User: The target is a phosphoesterase from Candidatus Bathyarchaeota.

Target sequence: MRLLIVSDIHSNLPALRRVLEDAGPFDAAVCAGDIVGYGPDPGECVGMIEERGFRCVAGNHDAAVVTGDVSGFNPHAAGAVAINERLLDGERRAWLGDLPTGLTFSVEGIEVAVFHGSPHDPLNEYVFPVEAGLRAQAFLDLTGADLLILGHTHVPYVHRLSRRMAVNPGSVGQPRDGDPRASYMVIDVEGGAAAVEHRRVGYDVEEVASRMRRLGLPEMLAVRLFHGW

Starting minibinder: GRVRIIAEYDALGMKQRLFKESDEEYYVVVQLPTGMSFIFSYDAKTGKLEPWDDAAQKFKPSETERIKEAFLKALKAVQ

The predicted pose of the binder on its target:
């Protein structure tokens, strides 16, 4: 069984399209949150994720566009939430509002858990690569998962603990690991074992940046896309 | 783009890139050896360097001050 794993799409439609094209056939798909925010195309990204039947958790940006509560956001991120909220129709906003903050399910004899931040703080806790390595066992024990999927940091990692693992696919729409290409993972599950492939795919960054500028999104939000910052 | 790299230097075990937005506003992008990156903003009016994105809050205030010291040295060198 092949799982497509994405996170932190952040309204970046060209990046999402390239990921879906590059991934090819898959049996199921997971999004670890932040479908919207930062980028210029929230409605289209939500529509595509819904149409493809992705199993999704809410990220902090997804929750913020639904509630309007940006109290935990820096000013440029809050401004991007406001723009994304205005670009969403009621149907797509309602769909985001129905997302859980955590998911658990079984695939081919392995237990999968999904959170945007962490099992302790699903919307807001950053679990960076070093911390993930230190805390992976505790998270896996707490959730009962064999495969824990996290997002939020925009930095990909795989931490294996015997037959169990914690992974972050990185960001589709706003990588922060120095590579501007969209980041995602494919996980093949067979016979109770999981094989992870981390992938990078290029997209038309200039197209996205141009749309962001026309919407009045902060310039550094566009500039960072060229560099993977 | 409208924001240009005006200095690139190594400090505190990180690659750092200085950007000028205006005479009053700068950015510092710090990049760890792993490639992981964080953005700070500097306001020349107040003399404050602050996390620009929320992820940069992982740096303690003392670490942010050392990043600011390296930034001010690099800024002086290019002026």
């Amino acid at each position: 069984m092949r799982l497509l794993i994405v996170s932190d799409i952040h309204s970046n439609l060209p990046a999402l399209r390239r990921v879906l094209e590059d991934a090819g056939p898959f049996d199921a798909a997971v999004c670890a949150g932040d479908i919207v925010g930062y980028g210029p195309d929230p409605g289209e990204c939500v529509g595509m994720i819904e149409e493809r039947g992705f199993r999704c958790v809410a990220g902090n940006h997804d929750a913020a566009v639904v509630t309007g509560d940006v109290s935990g956001f820096n000013p440029h991120a809050a401004g991007a939430v406001a723009i994304n909220e205005r670009l969403l129709d009621g149907e797509r906003r309602a769909w985001l509002g129905d997302l859980p903050t955590g998911l658990t399910f079984s695939v081919e004899g392995i237990e999968v858990a999904v959170f945007h931040g962490s099992p302790h703080d699903p919307l807001n806790e950053y679990v960076f690569p070093v911390e993930a390595g230190l805390r992976a066992q505790a998270f896996l024990d707490l959730t009962g998962a064999d495969l824990l999927i996290l997002g939020h940091t925009h930095v990909p990692y795989v931490h294996r603990l015997s037959r169990r693992m914690a992974v972050n696919p990185g960001s589709v729409g706003q990588p922060r690991d120095g590579d501007p290409r969209a980041s995602y993972m494919v996980i093949d599950v067979e016979g109770g074992a999981a094989a992870v492939e981390h992938r990078r795919v290029g997209y038309d960054v200039e197209e996205v940046a141009s749309r962001m500028r026309r919407l009045g999104l902060p310039e550094m939000l566009a500039v960072r896309l060229f560099h993977g910052w | 783009g409208r924001v240009r790299i005006i200095a690139e230097y190594d400090a505190l075990g990180m690659k750092q890139r200085l950007f000028k937005e205006s005479d009053e506003e700068y950015y510092v992008v710090v990049q760890l050896p792993t490639g992981m990156s964080f953005i700070f903003s500097y306001d020349a009016k107040t003399g404050k360097l602050e996390p620009w994105d929320d992820a940069a809050q992982k740096f303690k205030p003392s670490e942010t001050e050392r990043i600011k010291e390296a930034f001010l040295k690099a800024l002086k060198a290019v002026q």

Expert: All structures and binding effects here are computed predictions, untested by experiment.

User: The first round mutates the binder with G1→D and M36→L. G1 grazes target R213 and E219, while M36, on strand 4, rests against target P129 and V155. What happens?

Expert: The variant ranks worse, so the starting design remains the incumbent. D1 only brushes target E219, and L36 keeps target V155 but trades P129 for F128. Branched leucine may fit less well than methionine, though neither mutation is isolated.

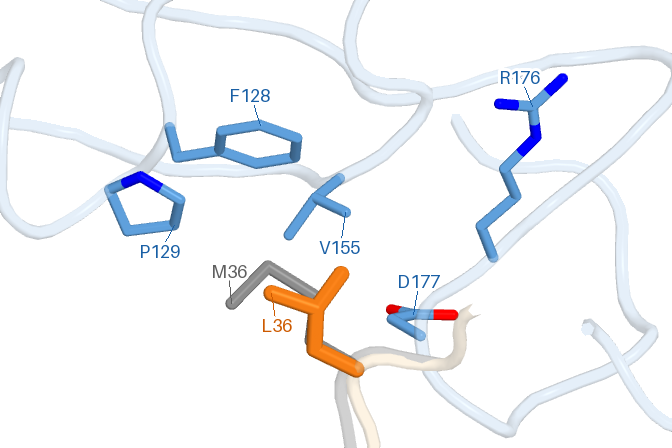
M36→L with target F128, P129, V155, R176 and D177; the old side chain is gray, the new one orange and target residues blue. Each close-up shows one of several predicted models, with close polar atoms joined by dashes; some don't hold up in repeat predictions, and the text doesn't count them.

User: What about T34→Y with L75→R? Loop residue T34 skims target D177, and L75, in helix 2, has no lasting target contact.

Expert: This is expected to be a weaker binder. Y34 reaches target V130 and R75 stays unengaged. Binder G35 loses its backbone hydrogen bond to target G178, and binder D54 shifts its packing from target Y126 to N74. The bulky ring may displace the neighboring strand.

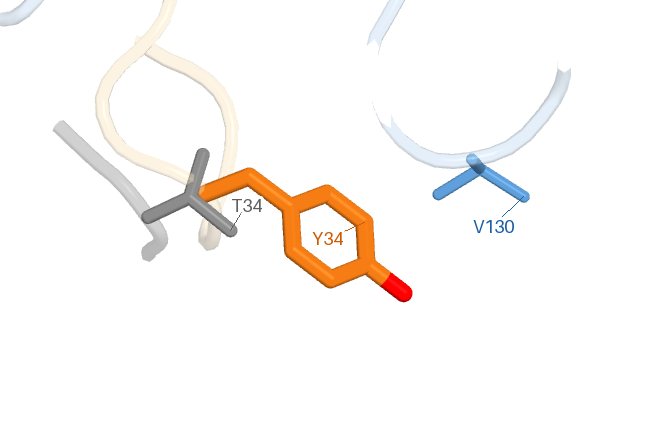
T34→Y with target V130.

User: And R2→E with R17→L? R2 forms a salt bridge with target E219 but lies near positive R213. R17, on strand 2, leans on target W229.

Expert: Predicted binding is about unchanged, and the incumbent stays. E2 has no stable partner, L17 still meets target W229, and binder D54 leaves target Y126. Position 17 may supply mainly a nonpolar surface, which arginine's stem and leucine both offer.

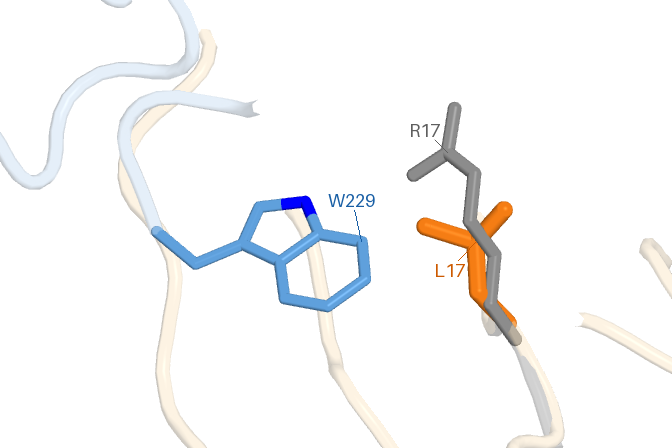
R17→L with target W229.

User: How do S37→W and F38→E fare on strand 4? S37 touches target W229 and hydrogen-bonds backbone to backbone with target R176. F38 lies against target F128.

Expert: They are predicted to diminish binding. W37 keeps serine's contacts and adds target D177 and G178, but E38 disengages. Despite some new packing elsewhere, binder R17, G35 and M36 lose their respective contacts with target W229, G178 and P129. Crowding at 37 or the missing ring at 38 could be responsible.

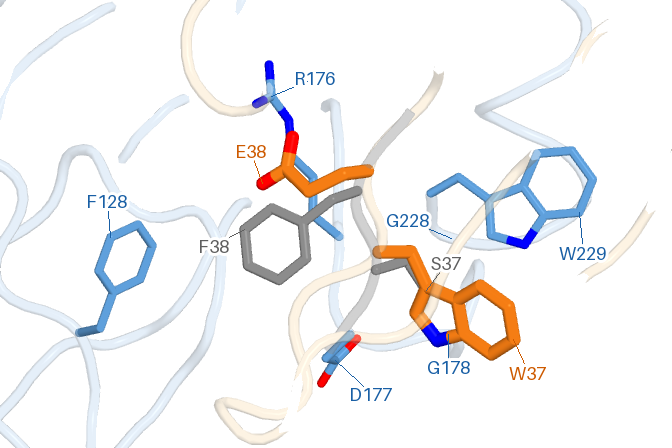
S37→W and F38→E with target F128, R176, D177, G178 and W229.

User: Next come M36→Y and W52→E. M36 touches target P129 and V155. Loop residue W52 nestles against target H76, M220 and L221, with backbone hydrogen bonds to N74 and H76.

Expert: The pair ranks about level with the incumbent and is not kept. Y36 retains methionine's partners and adds target D177. E52 exchanges tryptophan's contacts for a salt bridge to target R224, which binder D53 gives up. Binder Y27 gains target H76, and D53 gains target F73. These additions may offset the lost packing.

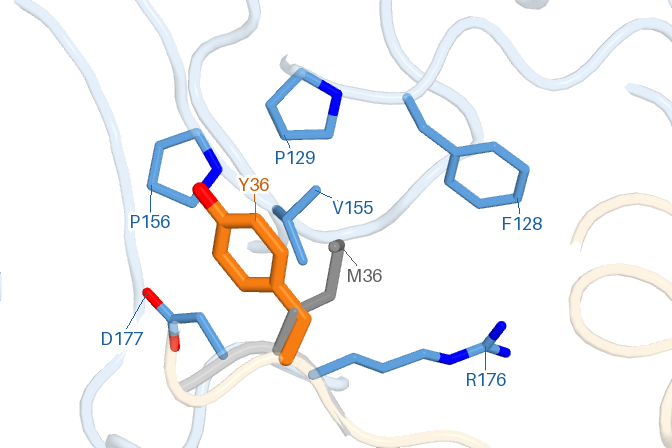
M36→Y with target F128, P129, V155 and D177.

User: What of Y27→A with A55→L? Y27, on strand 3, contacts target M220, and A55, in helix 1, contacts target Y126.

Expert: The variant is predicted to bind worse. L55 spreads across target Y126, F128, T153 and R176, but A27 hardly reaches target M220, and binder I39 leaves target R224. The lost ring may matter, or leucine may crowd its site.

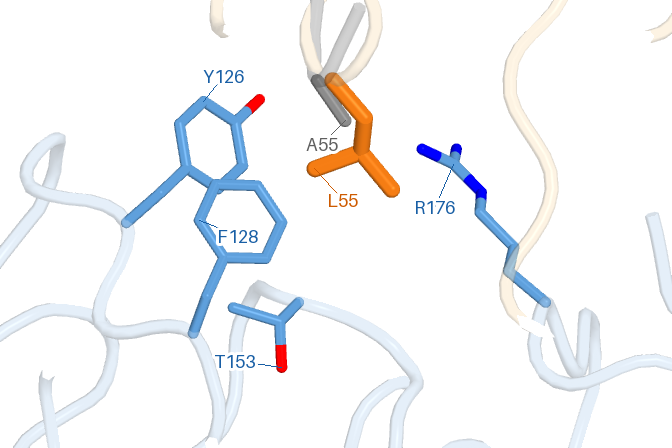
A55→L with target Y126, F128, T153 and R176.

User: And G35→Y with A55→S? G35, on strand 4, hydrogen-bonds to the backbone of target G178, and A55 sits against target Y126.

Expert: This ranks worse. Y35 keeps the backbone bond, while S55 keeps target Y126 and adds a hydrogen bond to target R176. The contacts do not explain the decline.

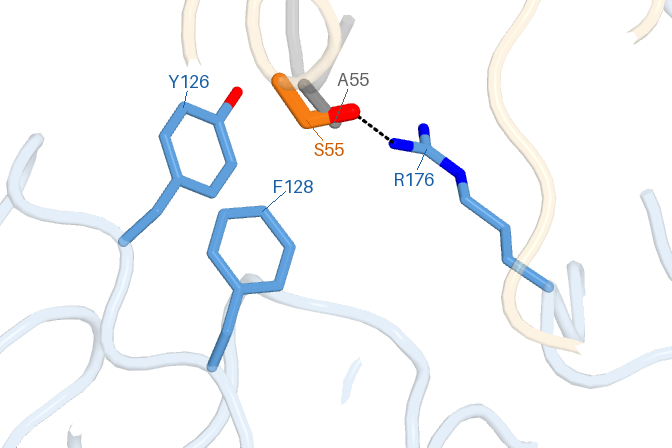
A55→S with target Y126, F128 and R176.

User: What does D53→W do alone? D53, in helix 1, forms a salt bridge with target R224.

Expert: It is predicted to boost binding, and this variant becomes the incumbent. W53 gives up the bridge and lies against target loop residues G72 and F73. Binder Y27 gains packing and a hydrogen bond with target H76. Binder W52 now rests on target N74 without its hydrogen bond, and binder A55 leaves target Y126. Covering the loop with a broad ring appears worth more than the charge pair.

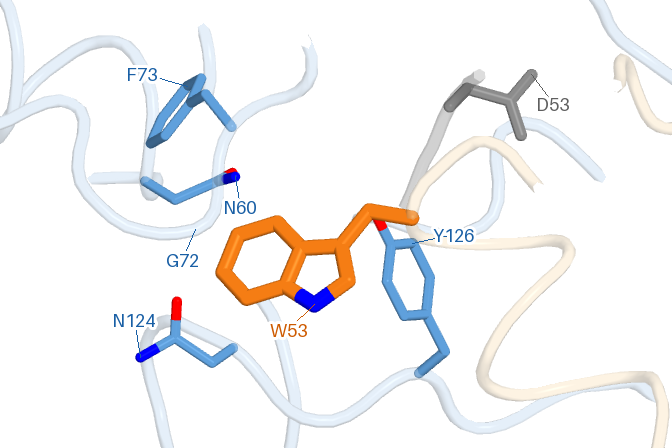
D53→W with target N60, G72, F73, N124 and Y126, the earlier binder superimposed on the variant's pose.

User: How about T34→D, where threonine only brushes target D177?

Expert: It ranks about the same and is set aside. D34 likewise just grazes target D177, probably too loosely for the added charge to matter.

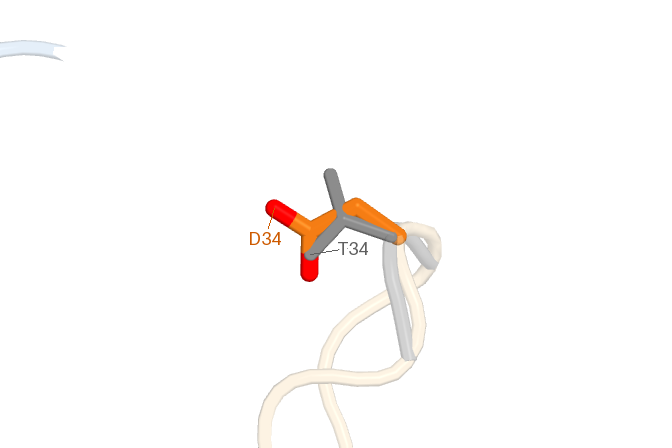
T34→D, with no target residue near enough to draw.

User: And W52→Q? The tryptophan now touches target N74, H76, M220 and L221.

Expert: This is expected to be a far weaker binder. Q52 only hydrogen-bonds to target N74. Binder W53 shifts from target G72 toward target Y38 and N74, and binder I39 loses target R224. Losing the ring's nonpolar packing is the likely cost. The earlier W52→E may have been cushioned by its salt bridge, the accompanying M36→Y or the different background.

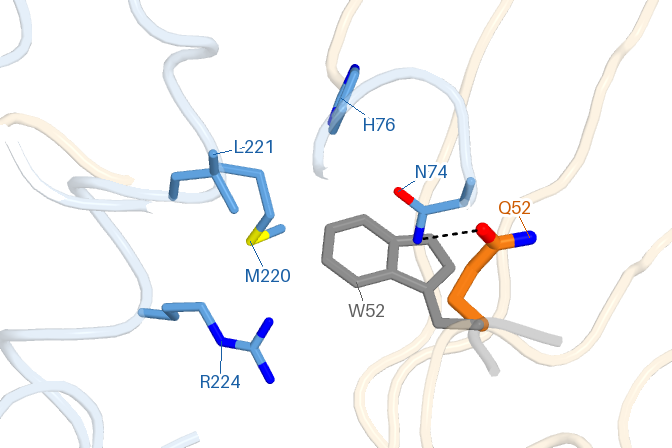
W52→Q with target N74, H76, M220, L221 and R224.

User: This round pairs F19→N with D54→K. F19, on strand 2, contacts target M220 and W229. D54, in helix 1, touches target Y126 and forms a salt bridge with target R176.

Expert: The pair is predicted to diminish binding sharply. N19 keeps target W229 but loses M220. K54 touches target Y126, F128 and R176, placing a positive charge beside the arginine. Both repulsion and reduced nonpolar contact are plausible causes, and their shares cannot be separated.

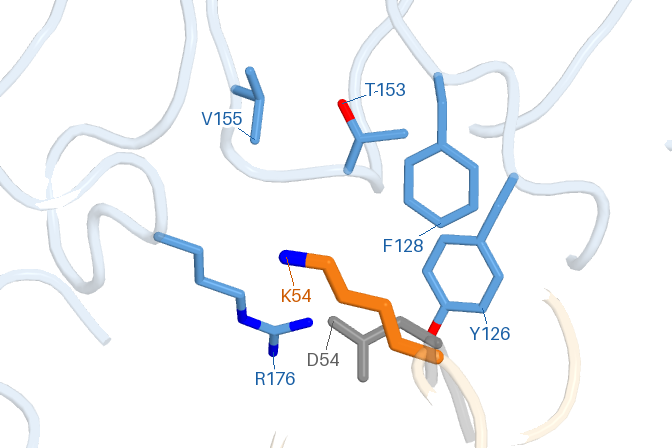
D54→K with target Y126, F128, T153, V155 and R176.

User: What about L32→T? This strand 3 leucine makes no persistent target contact.

Expert: It ranks worse. T32 makes none either, yet binder G35 loses its backbone bond to target G178. Leucine may support the binder's own fold, holding strand 4 in position.

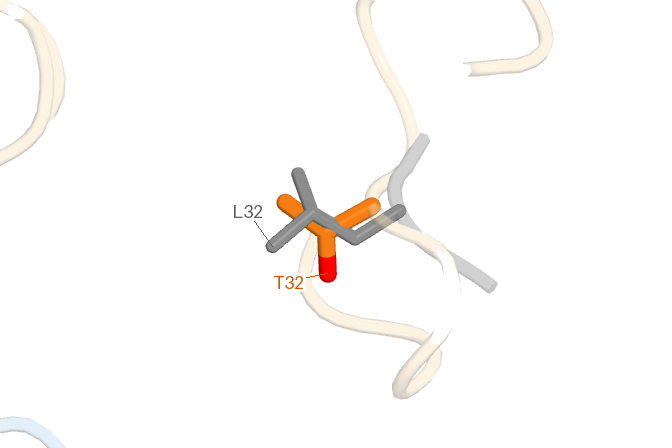
L32→T, with no target residue within drawing range.

User: And M36→A with P61→E? M36 meets target P129 and V155, while P61, in helix 2, has no regular target partner.

Expert: The variant is predicted to bind worse. A36 only skims target V155, R176 and D177, and E61 remains unengaged. Alanine is probably too short for this patch, although replacing proline could also affect the fold.

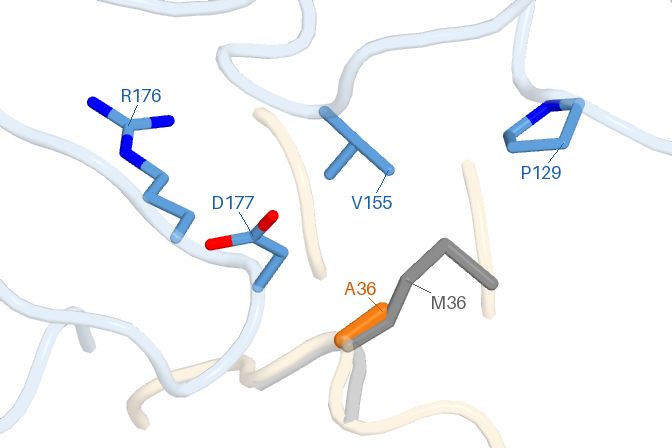
M36→A with target P129, V155, R176 and D177.

User: How does K58→H fare? K58, in helix 1, lies along target F128.

Expert: Expected binding hardly changes, so lysine stays. H58 also touches target F128, suggesting that either side chain supplies enough surface.

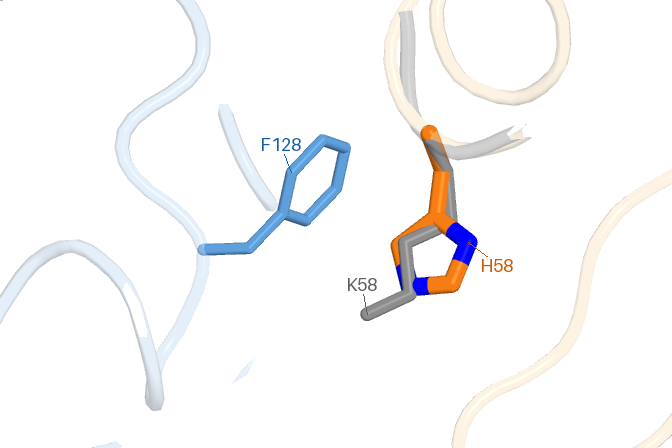
K58→H with target F128.

User: What of T34→A with Q57→F? T34 grazes target D177, and Q57, in helix 1, rests on target Y126.

Expert: They rank about even with the incumbent, which stands. A34 loses the faint contact, and F57 still meets target Y126. An aromatic ring seems to add little here.

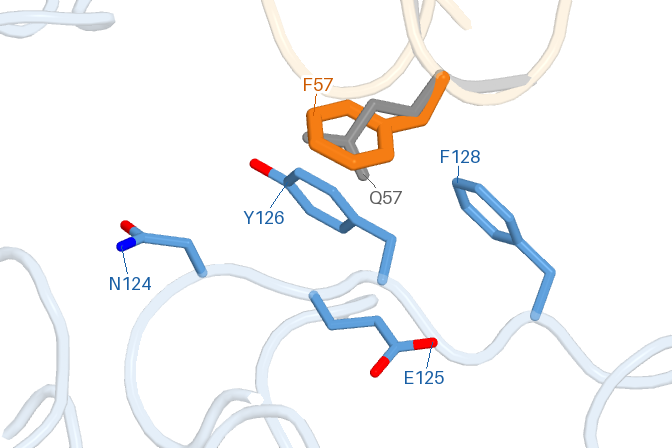
Q57→F with target N124, E125, Y126 and F128.

User: And R2→G with S37→A? R2 sits near the like charge of target R213. S37 touches target W229 and bonds to the backbone of target R176.

Expert: This is expected to be a stronger binder, and both mutations enter the incumbent. G2 merely brushes target E219. A37 keeps both contacts, as a backbone bond needs no hydroxyl. Relief of repulsion, a less polar neighbor for target W229, or both may explain the gain.

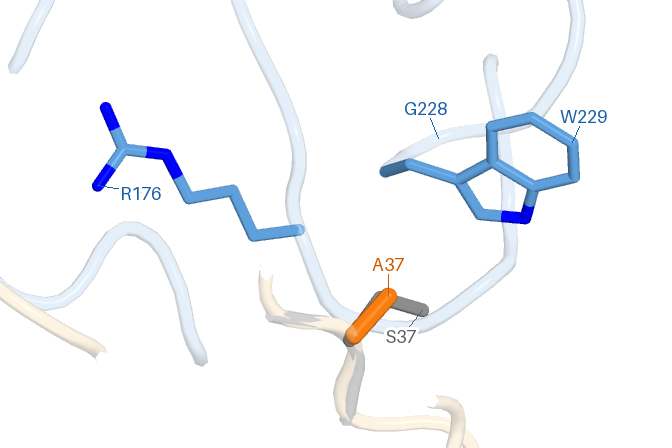
S37→A with target R176, G228 and W229.

User: What about F19→L with G35→K? F19 touches target M220 and W229, and G35 bonds to the backbone of target G178.

Expert: The pair is predicted to bind better and is carried forward. Both positions keep their contacts, and binder I5 now reaches target W229. The smaller leucine may let the sheet settle around that ring, though lysine could also contribute.

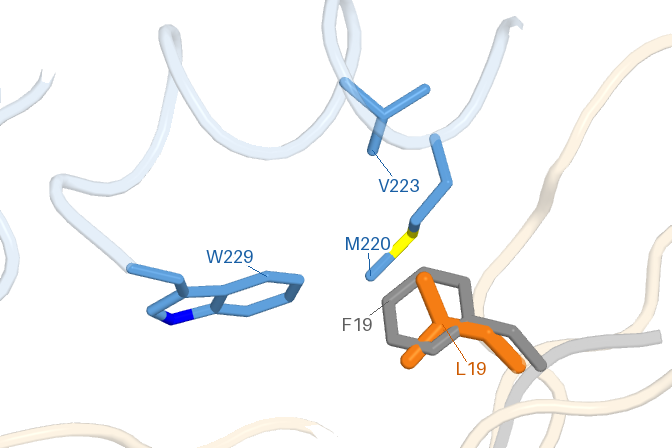
F19→L with target M220, V223 and W229.

User: Which design ranks best overall?

Expert: The incumbent carrying R2→G, F19→L, G35→K, S37→A and D53→W ranks far better than the start, with a confidently predicted interface.

Its sequence: GGVRIIAEYDALGMKQRLLKESDEEYYVVVQLPTKMAFIFSYDAKTGKLEPWWDAAQKFKPSETERIKEAFLKALKAVQ

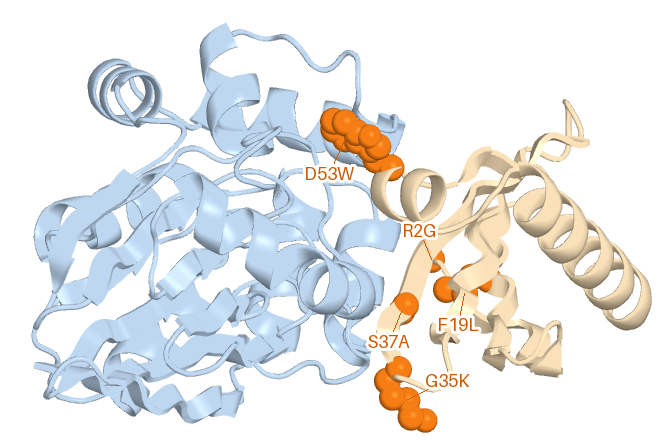
The final complex, with the target pale blue, the binder pale orange and side chains that differ from the start as orange spheres.

User: What does this target want from a binder?

Expert: The predictions favor a strand held by its backbone and surrounded by nonpolar packing. Binder positions 35 and 37 hydrogen-bond to target G178 and R176, with a small residue preferred at 37 and L32 apparently providing support. A long side chain at binder 36 covers target P129 and V155, while binder F38 meets target F128. Binder I5, L19, V29 and A37 gather around target W229, and binder Y27 and I39 contact target M220.

The clearest single-mutation evidence favors tryptophans at binder 52, against target H76, M220 and L221, and at 53, against target G72 and F73. Paired mutations suggest, less firmly, keeping an acid at binder 54 opposite target R176 and a nonpolar residue at 19.

The predictions argue against glutamine at binder 52 and threonine at 32. More tentatively, they disfavor positive charge beside target R176 or R213, alanine at binder 36, and removing the rings at binder 27 and 38.